Substitutions in a minibinder against arogenate dehydrogenase

The target was arogenate dehydrogenase from Eubacteriales.

Target sequence: MCPAGVEFIASHPMAGRETSSVEHAAEVNFAPANFIITPTEKNTPEAIQWAKDLAEVLGFHHICTLTVQEHDKMIGYVSQLCHAIAVSLMCANDNSSLCEYTGDSFRDLTRIARINDKMWAELFLWNKQNLISEIDQFDAALQQMRSALVADDRNRLEEMFRLSTQRRAAFDKKLPE

Starting binder sequence: PRLGYIIEWVDEYGQKMMLLAYVKTKGDEPPKEDRDYIFDFAYDTAKKFDLTVTITFVSLPPN

Co-folded model of the target and the binder:
């Protein structure tokens, strides 16, 4: 039970922009750092303003507020599902003999499968409805691919690959200057 | 002054994580009950998840 005199406010500091190369860092202006605040209905406007003022003192230039629901839904897709996929890939079969033969793709995809088991188990259960929904949608997409393979349906596979490429292209765009 | 604490740790990927604790009572020092609760929460959480936490006291001027 939280005493009446204390308010916790969840926050997430993050860089506003990432560079792809250290040797080019001097050519790219650093974007403002972001600070995400996720207040609850139990947080007073006074505490929220304190958190914003503190973020400015710490050097963050963009302070963003998300509702708990907005934050939890976003995290379920962009973080928790990714971890669930990586962990499931490592658990699905015995791969102990493969470490000498894997390339960059497998290592990149599974990098986040090394996970703090106690903390992430609690995070998954806390957000379970959002995460279950994301898992179900991912599974449905995977089953569509499996069905296309069973049917030797080249056209369906190509449609899925084109859609994937089209959607992924937005993530390759350079940030505005 | 407006008082509070920053509770920080580093996750398994090297990213800094942060939880803020605001103390409603104005003054130069937090009430003992509030400080003890914040520290107990931080250390209990650190022990539960095998984390190292840093707790920093902060004092901001009045609005």
């Amino acid at each position: 039970m939280c005493p009446a005199g204390v308010e916790f406010i969840a926050s997430h500091p993050m860089a506003g922009r990432e560079t792809s190369s250290v040797e080019h860092a001097a050519e790219v202006n650093f974007a403002p750092a972001n600070f995400i605040i996720t207040p609850t209905e139990k947080n007073t406007p006074e505490a929220i303003q304190w958190a914003k003022d503190l973020a400015e003192v710490l050097g963050f230039h963009h302070i963003c507020t998300l509702t708990v629901q907005e934050h939890d839904k976003m995290i379920g897709y962009v973080s928790q599902l990714c971890h669930a996929i990586a962990v499931s890939l490592m658990c699905a079969n015995d791969n102990s003999s493969l470490c000498e033969y894997t390339g960059d793709s497998f290592r990149d995809l599974t990098r986040i499968a090394r996970i703090n088991d106690k903390m992430w188990a609690e995070l998954f259960l806390w957000n379970k409805q959002n995460l279950i929904s994301e898992i179900d949608q991912f599974d449905a997409a995977l089953q569509q691919m499996r069905s296309a393979l069973v049917a030797d349906d080249r056209n369906r596979l190509e449609e899925m690959f084109r859609l994937s490429t089209q959607r992924r292209a937005a993530f390759d765009k350079k940030l505005p200057e | 002054p407006r008082l509070g604490y920053i509770i920080e740790w580093v996750d398994e990927y090297g990213q800094k994580m942060m939880l803020l604790a605001y103390v409603k009572t104005k003054g130069d020092e937090p009430p003992k009950e509030d400080r003890d609760y914040i520290f107990d929460f931080a250390y209990d959480t650190a022990k539960k998840f095998d984390l190292t936490v840093t707790i920093t006291f902060v004092s901001l001027p009045p609005n």

Nothing was measured in the laboratory: all structures were computed, and each effect was judged from a model's prediction.

Candidate 1. K26R and V58I together left predicted binding about the same, and the starting binder was kept. In a binder loop, Arg26 preserved the salt bridge that Lys26 had made with target Glu46. On the third strand, Ile58 lay against target Trp50 and Leu54, as valine had. Both substitutions conserved the chemistry of their sites.

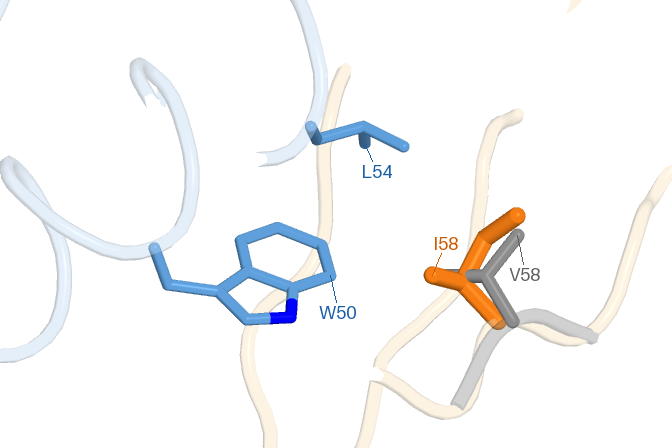
V58I beside target Trp50 and Leu54, with the old side chain gray, the new one orange and target residues blue. These views use one predicted model apiece and draw its polar contacts as dashes; the text goes by what most predictions agree on, which may be fewer bonds.

Candidate 2. With I38L and F49A, both in the binder's helix, predicted affinity hardly moved. Leu38 touched target Phe8, whereas Ile38 had touched Val6. Binder Phe49 had rested against target Lys118, Met119 and Glu122 and hydrogen-bonded through its backbone to Asn116, but alanine kept no steady contact. The contacts did not explain why this loss was tolerated.

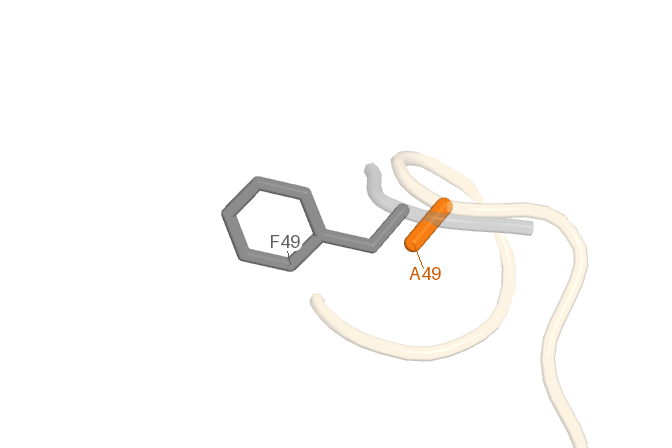
F49A, with the old binder laid onto the new pose and no target residue near enough to draw.

Candidate 3. D34G scored about level with the starting binder. Asp34, in the binder's helix, had lain against target Gly5 and Val6, while glycine only grazed Val6. Binder Lys24 also exchanged its salt bridge with target Glu7 for one with Glu46. Neither the aspartate nor that particular charge pair appeared essential.

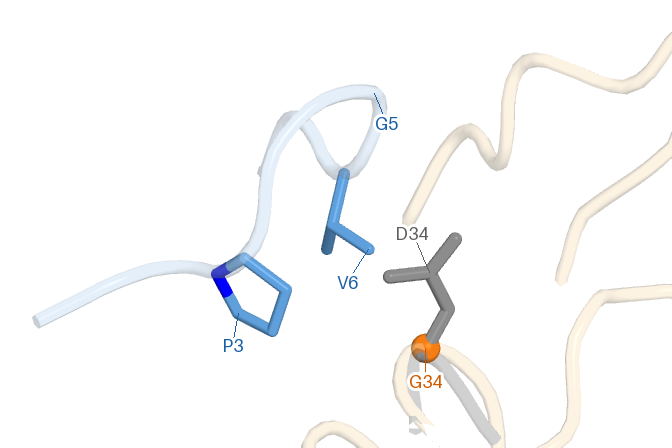
D34G near target Pro3, Gly5 and Val6.

Candidate 4. The pair V23I and D34P was expected neither to help nor to hurt. Ile23, on the binder's second strand, remained at the fringe of target Gly5. Pro34 kept the contact with target Val6 but lost Gly5, and binder Lys24 again switched from target Glu7 to Glu46. Position 34 thus seemed to tolerate very different residues.

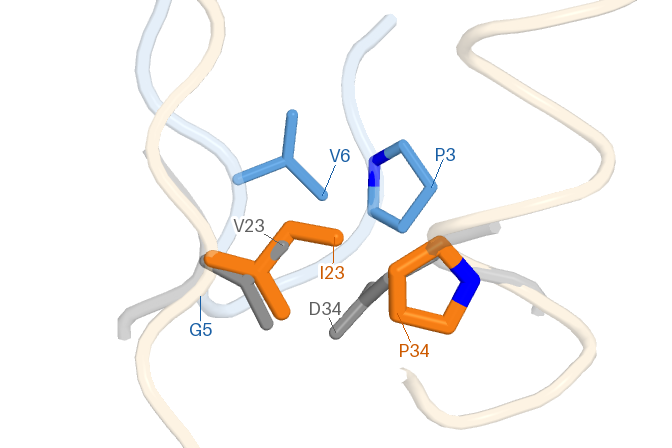
D34P and V23I near target Pro3, Gly5 and Val6.

Candidate 5. V23M made no appreciable difference to predicted affinity. Binder Val23 had only brushed target Gly5, and the longer methionine reached Val6. A nonpolar contact added at this edge was apparently worth little.

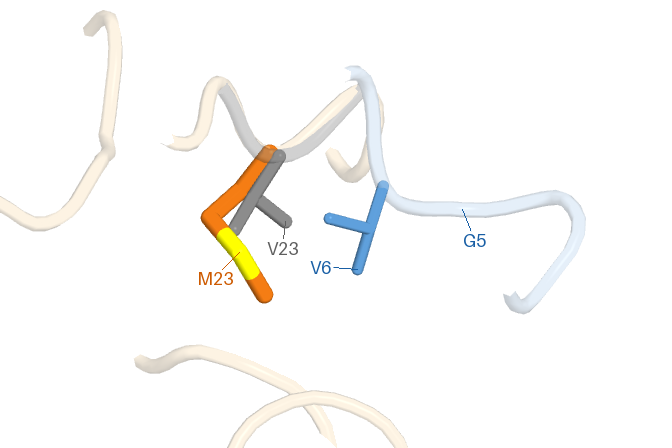
V23M beside target Gly5 and Val6.

Candidate 6. Combining Y13N with F41N left predicted binding essentially unchanged. Tyr13, in a binder loop, had touched target His83 and Ile112 and hydrogen-bonded to His83 and the backbone of Ile112 and Arg114. The shorter asparagine scarcely reached them. In the helix, Asn41 still met target Phe8, as Phe41 had. Despite its many contacts, the tyrosine appeared dispensable.

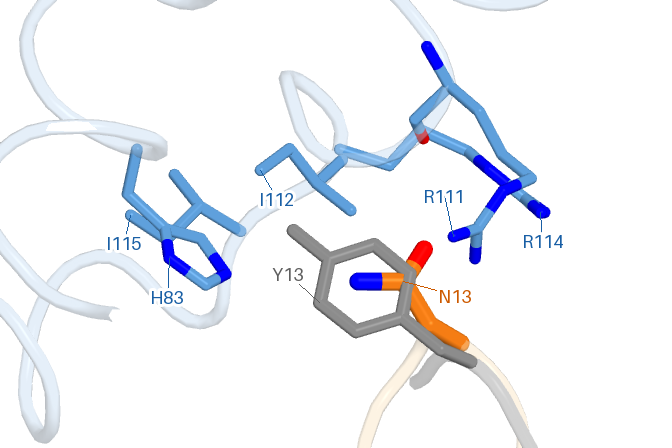
Y13N near target His83, Arg111, Ile112, Arg114 and Ile115.

Candidate 7. Y22T scored much like the starting binder. On the second strand, threonine lost the tyrosine's contact and hydrogen bond with target Glu46, but still touched Ala47 and Trp50. It also retained the backbone hydrogen bond with target Glu7. Such strand pairing needs no particular side chain, and threonine suits a strand, which may explain the tolerance.

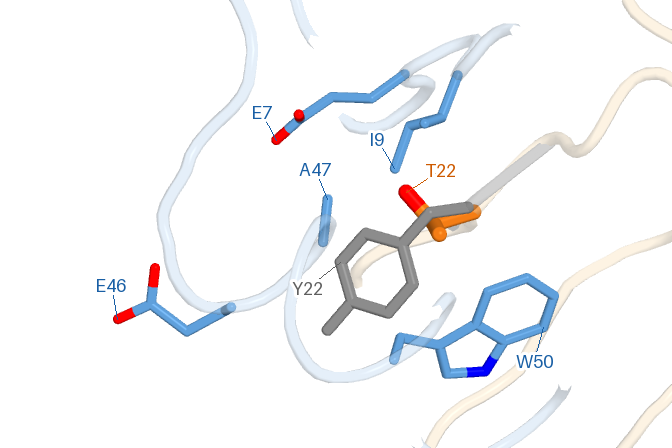
Y22T with target Glu7, Ile9, Glu46, Ala47 and Trp50.

Candidate 8. When L20Q was combined with E33R, predicted affinity held steady. On the binder's second strand, Gln20 lost leucine's contacts with target Ser11 and Phe35, but kept Trp50, Ala51, Leu54 and the backbone bond to Ile9. Its methylene groups may have partly replaced leucine on this nonpolar surface. Position 33, in the helix, remained marginal, near target Pro3.

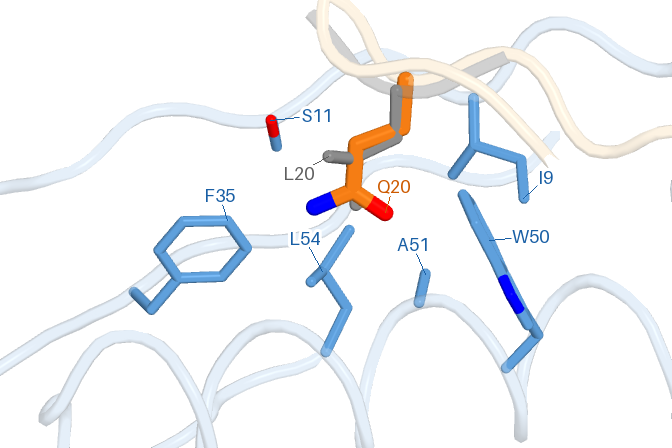
L20Q among target Ile9, Ser11, Phe35, Trp50, Ala51 and Leu54.

Candidate 9. I6D and L60K together were predicted to weaken binding greatly, and were discarded. Ile6, on the binder's first strand, had covered target Leu54 and Leu58, while Leu60, on the third, had covered Trp50, Asp53 and Leu54. The variant could not be placed reliably on the target. Burying charges against this largely hydrophobic helix face was probably costly, although the effects of the two substitutions could not be separated.

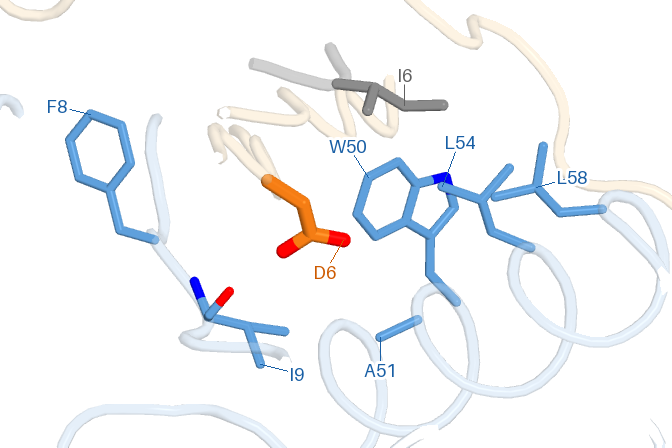
I6D, with the variant laid onto the earlier design's pose, near target Trp50, Leu54 and Leu58.

Candidate 10. For Y13R with L20F, the predicted affinity was about that of the starting binder. Binder Arg13 touched target Ile112 but made none of tyrosine's hydrogen bonds. Binder Phe20 kept all of leucine's contacts and added target Leu58. The site evidently had room for an aromatic ring, though the pair brought no net gain.

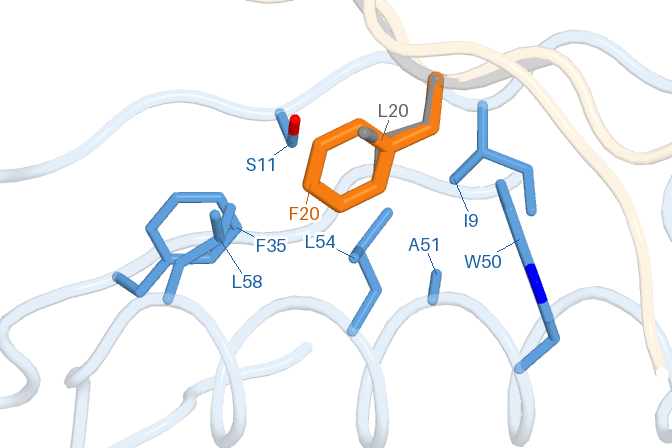
L20F among target Ile9, Ser11, Phe35, Trp50, Ala51, Leu54 and Leu58.

Candidate 11. L3Y and Y37I had no clear joint effect on predicted binding. Tyr3, on the binder's first strand, only skimmed target Trp50, like the leucine before it. In the helix, Tyr37 had lain across target Met1, Cys2, Pro3 and Phe8, whereas isoleucine made no lasting contact. Covering the target's N-terminus therefore seemed to matter little.

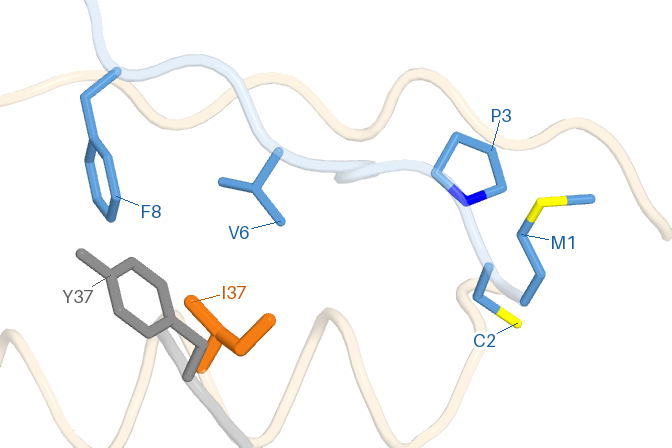
Y37I near target Met1, Cys2, Pro3, Val6 and Phe8.

Candidate 12. R2D was predicted to strengthen binding and became the best design so far. Arg2, on the binder's first strand, had formed a salt bridge with target Asp53, while aspartate merely grazed Trp50. Elsewhere, binder Tyr13 gained contact with target Ile115 and binder Met17 with target Met119, although Tyr13 lost its hydrogen bond to His83. A small shift in pose may have helped, but the local contacts did not explain the gain.

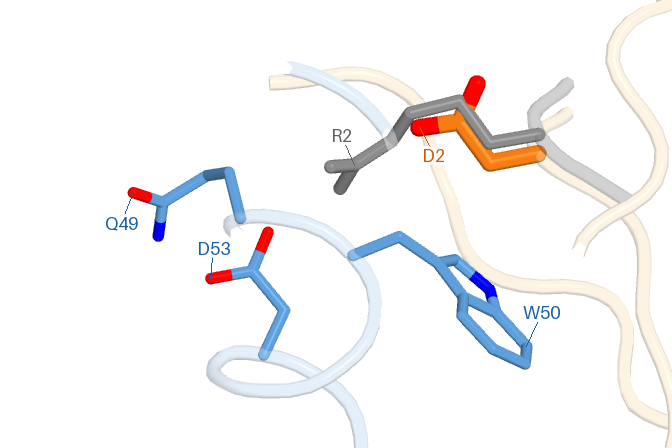
R2D near target Gln49, Trp50 and Asp53.

Candidate 13. Adding D11P to the Asp2 design made predicted affinity fall sharply, and the substitution was dropped. Asp11, on the binder's first strand, had touched target Asn116. With proline, no dependable pose was found. Proline lacks an amide hydrogen and restricts the backbone, so it may have distorted the turn between the first two strands.

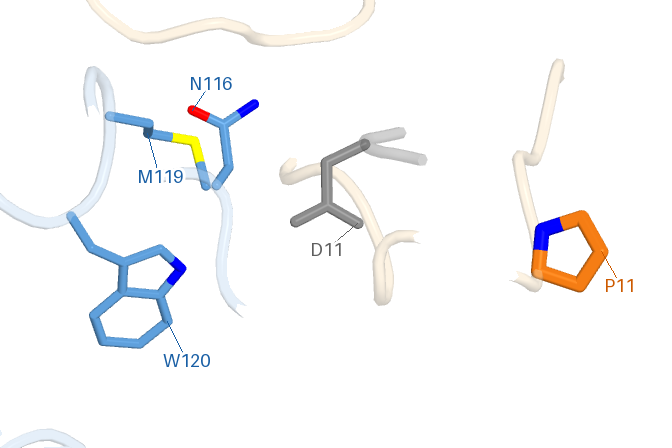
D11P, with the variant laid onto the earlier design's pose, near target Asn116, Met119 and Trp120.

Candidate 14. L19T with V23Y scored below the best design so far and was set aside. On the binder's second strand, Leu19 had rested on target Phe8 and Ala10, and threonine traded these contacts for a hydrogen bond to the backbone of Ile9. Tyr23 stayed at the margin of target Gly5. Lost hydrophobic cover at position 19 was a plausible cause, but neither substitution was tested alone.

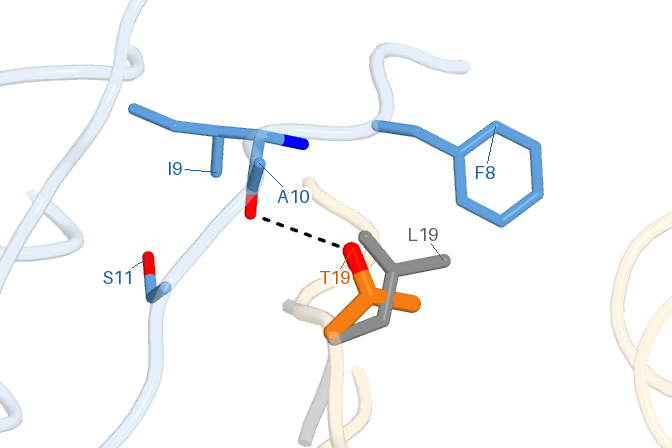
L19T beside target Phe8, Ile9, Ala10 and Ser11.

Candidate 15. With D2R and Q15F, predicted affinity rose, and this candidate replaced the Asp2 design as the best design so far. Binder Arg2 restored the salt bridge with target Asp53. On the second strand, Gln15 had touched target Trp120, while phenylalanine lay against both Trp120 and Met119. Binder Asp11 also gained contact with Met119. Because D2R undid the earlier substitution, only Q15F separated this candidate from the starting binder, which it scored far above. The ring probably suited these two nonpolar side chains better than a polar amide did.

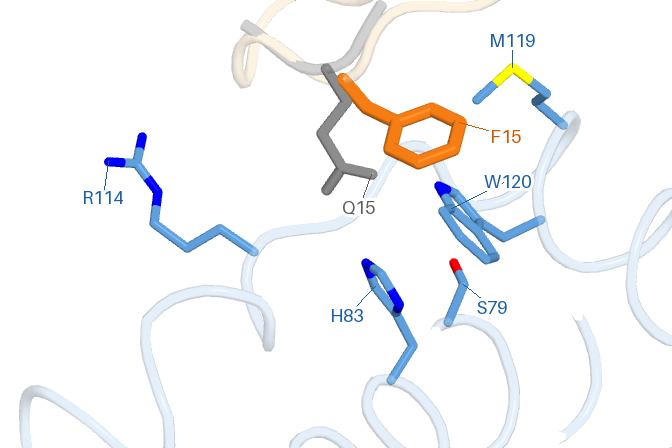
Q15F with target Ser79, His83, Arg114, Met119 and Trp120.

Candidate 16. K48R, made in the Phe15 design, left predicted affinity much as it was and was not retained. From the binder's helix, arginine formed the same salt bridge with target Glu122 as lysine had. Either positive side chain seemed adequate.

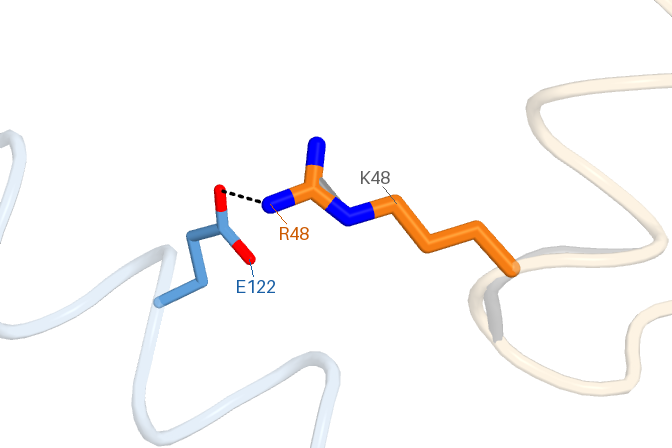
K48R beside target Glu122.

Candidate 17. G4L was expected to hurt binding severely, so glycine was kept. On the binder's first strand, Gly4 had hardly touched target Trp50, and leucine reached both Trp50 and Leu54. However, binder Ile6, Leu20 and Leu60 lost their contacts with target Leu58, Trp50 and Leu54, respectively. The added bulk probably wedged the binder's sheet away from the target helix.

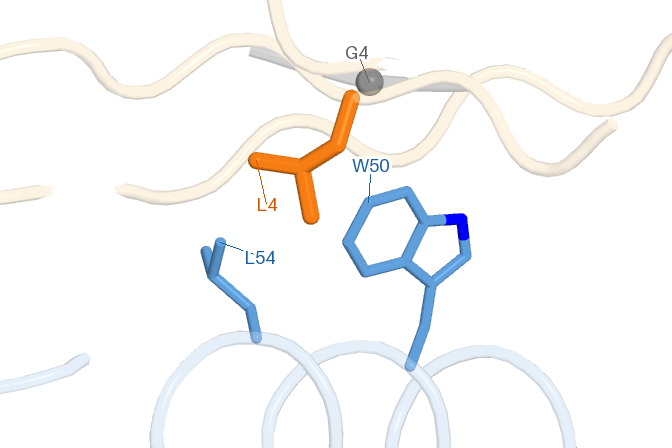
G4L against target Trp50 and Leu54.

Candidate 18. D50N scored on a par with the best design so far and was not adopted. Asp50, in a binder loop, had only brushed target Asn116, and asparagine had no stable partner. The charge at this peripheral position appeared unimportant.

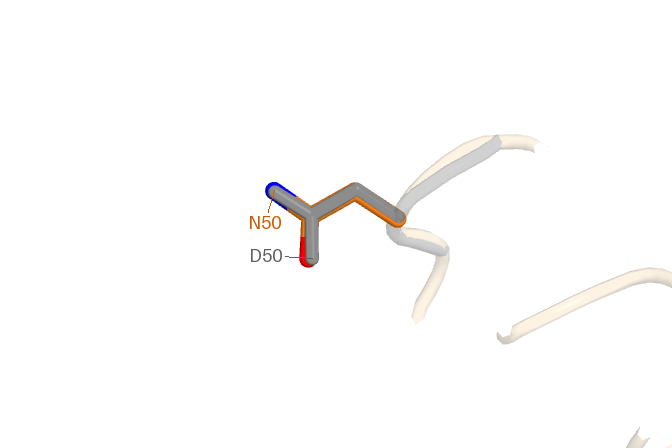
D50N, with no target residue near enough to draw.

Candidate 19. After P62N, predicted binding was about the same, and proline stayed. Neither residue made steady contact with the target from the binder's C-terminal tail. A new hydrogen bond from binder Tyr37 to the backbone of target Met1 brought no evident benefit.

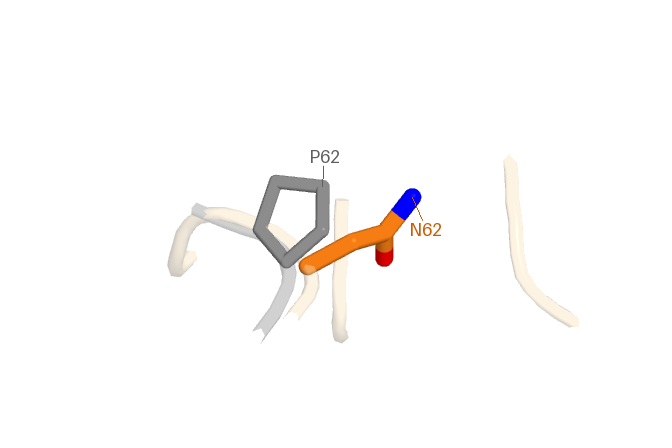
P62N, shown without target residues because none lay close enough.

The best design overall was candidate 15. It carried Q15F as its only net substitution, had a confidently modelled interface, and was predicted to bind far better than the starting binder.

Final binder sequence: PRLGYIIEWVDEYGFKMMLLAYVKTKGDEPPKEDRDYIFDFAYDTAKKFDLTVTITFVSLPPN

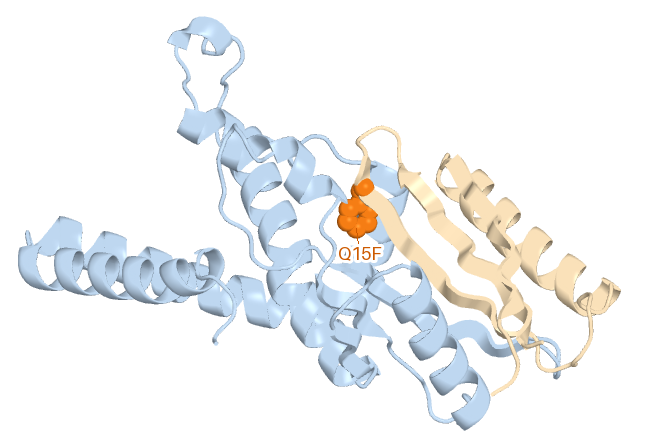
The whole final complex, with the target pale blue, the binder pale orange and the side chain that differs from the start as orange spheres.

For this target, the predictions favored a binder whose second strand paired with the target's edge strand, through backbone bonds from binder positions 20, 22 and 24 to target Ile9, Glu7 and Gly5. Hydrophobic side chains at binder positions 6, 20, 58 and 60 covered the target helix around Trp50, Leu54 and Leu58, with glycine at position 4 apparently leaving room for them to settle. Position 20 also accepted phenylalanine or glutamine. Binder Leu19 covered target Phe8 and Ala10, and the clearest gain came from an aromatic ring at binder position 15, against target Met119 and Trp120.

The predictions were less demanding at binder positions 13, 34, 37 and 49, and gave little reason to prize the peripheral salt bridges. They argued against bulk at position 4, proline at position 11, charges introduced together at positions 6 and 60, and threonine at position 19 combined with tyrosine at position 23.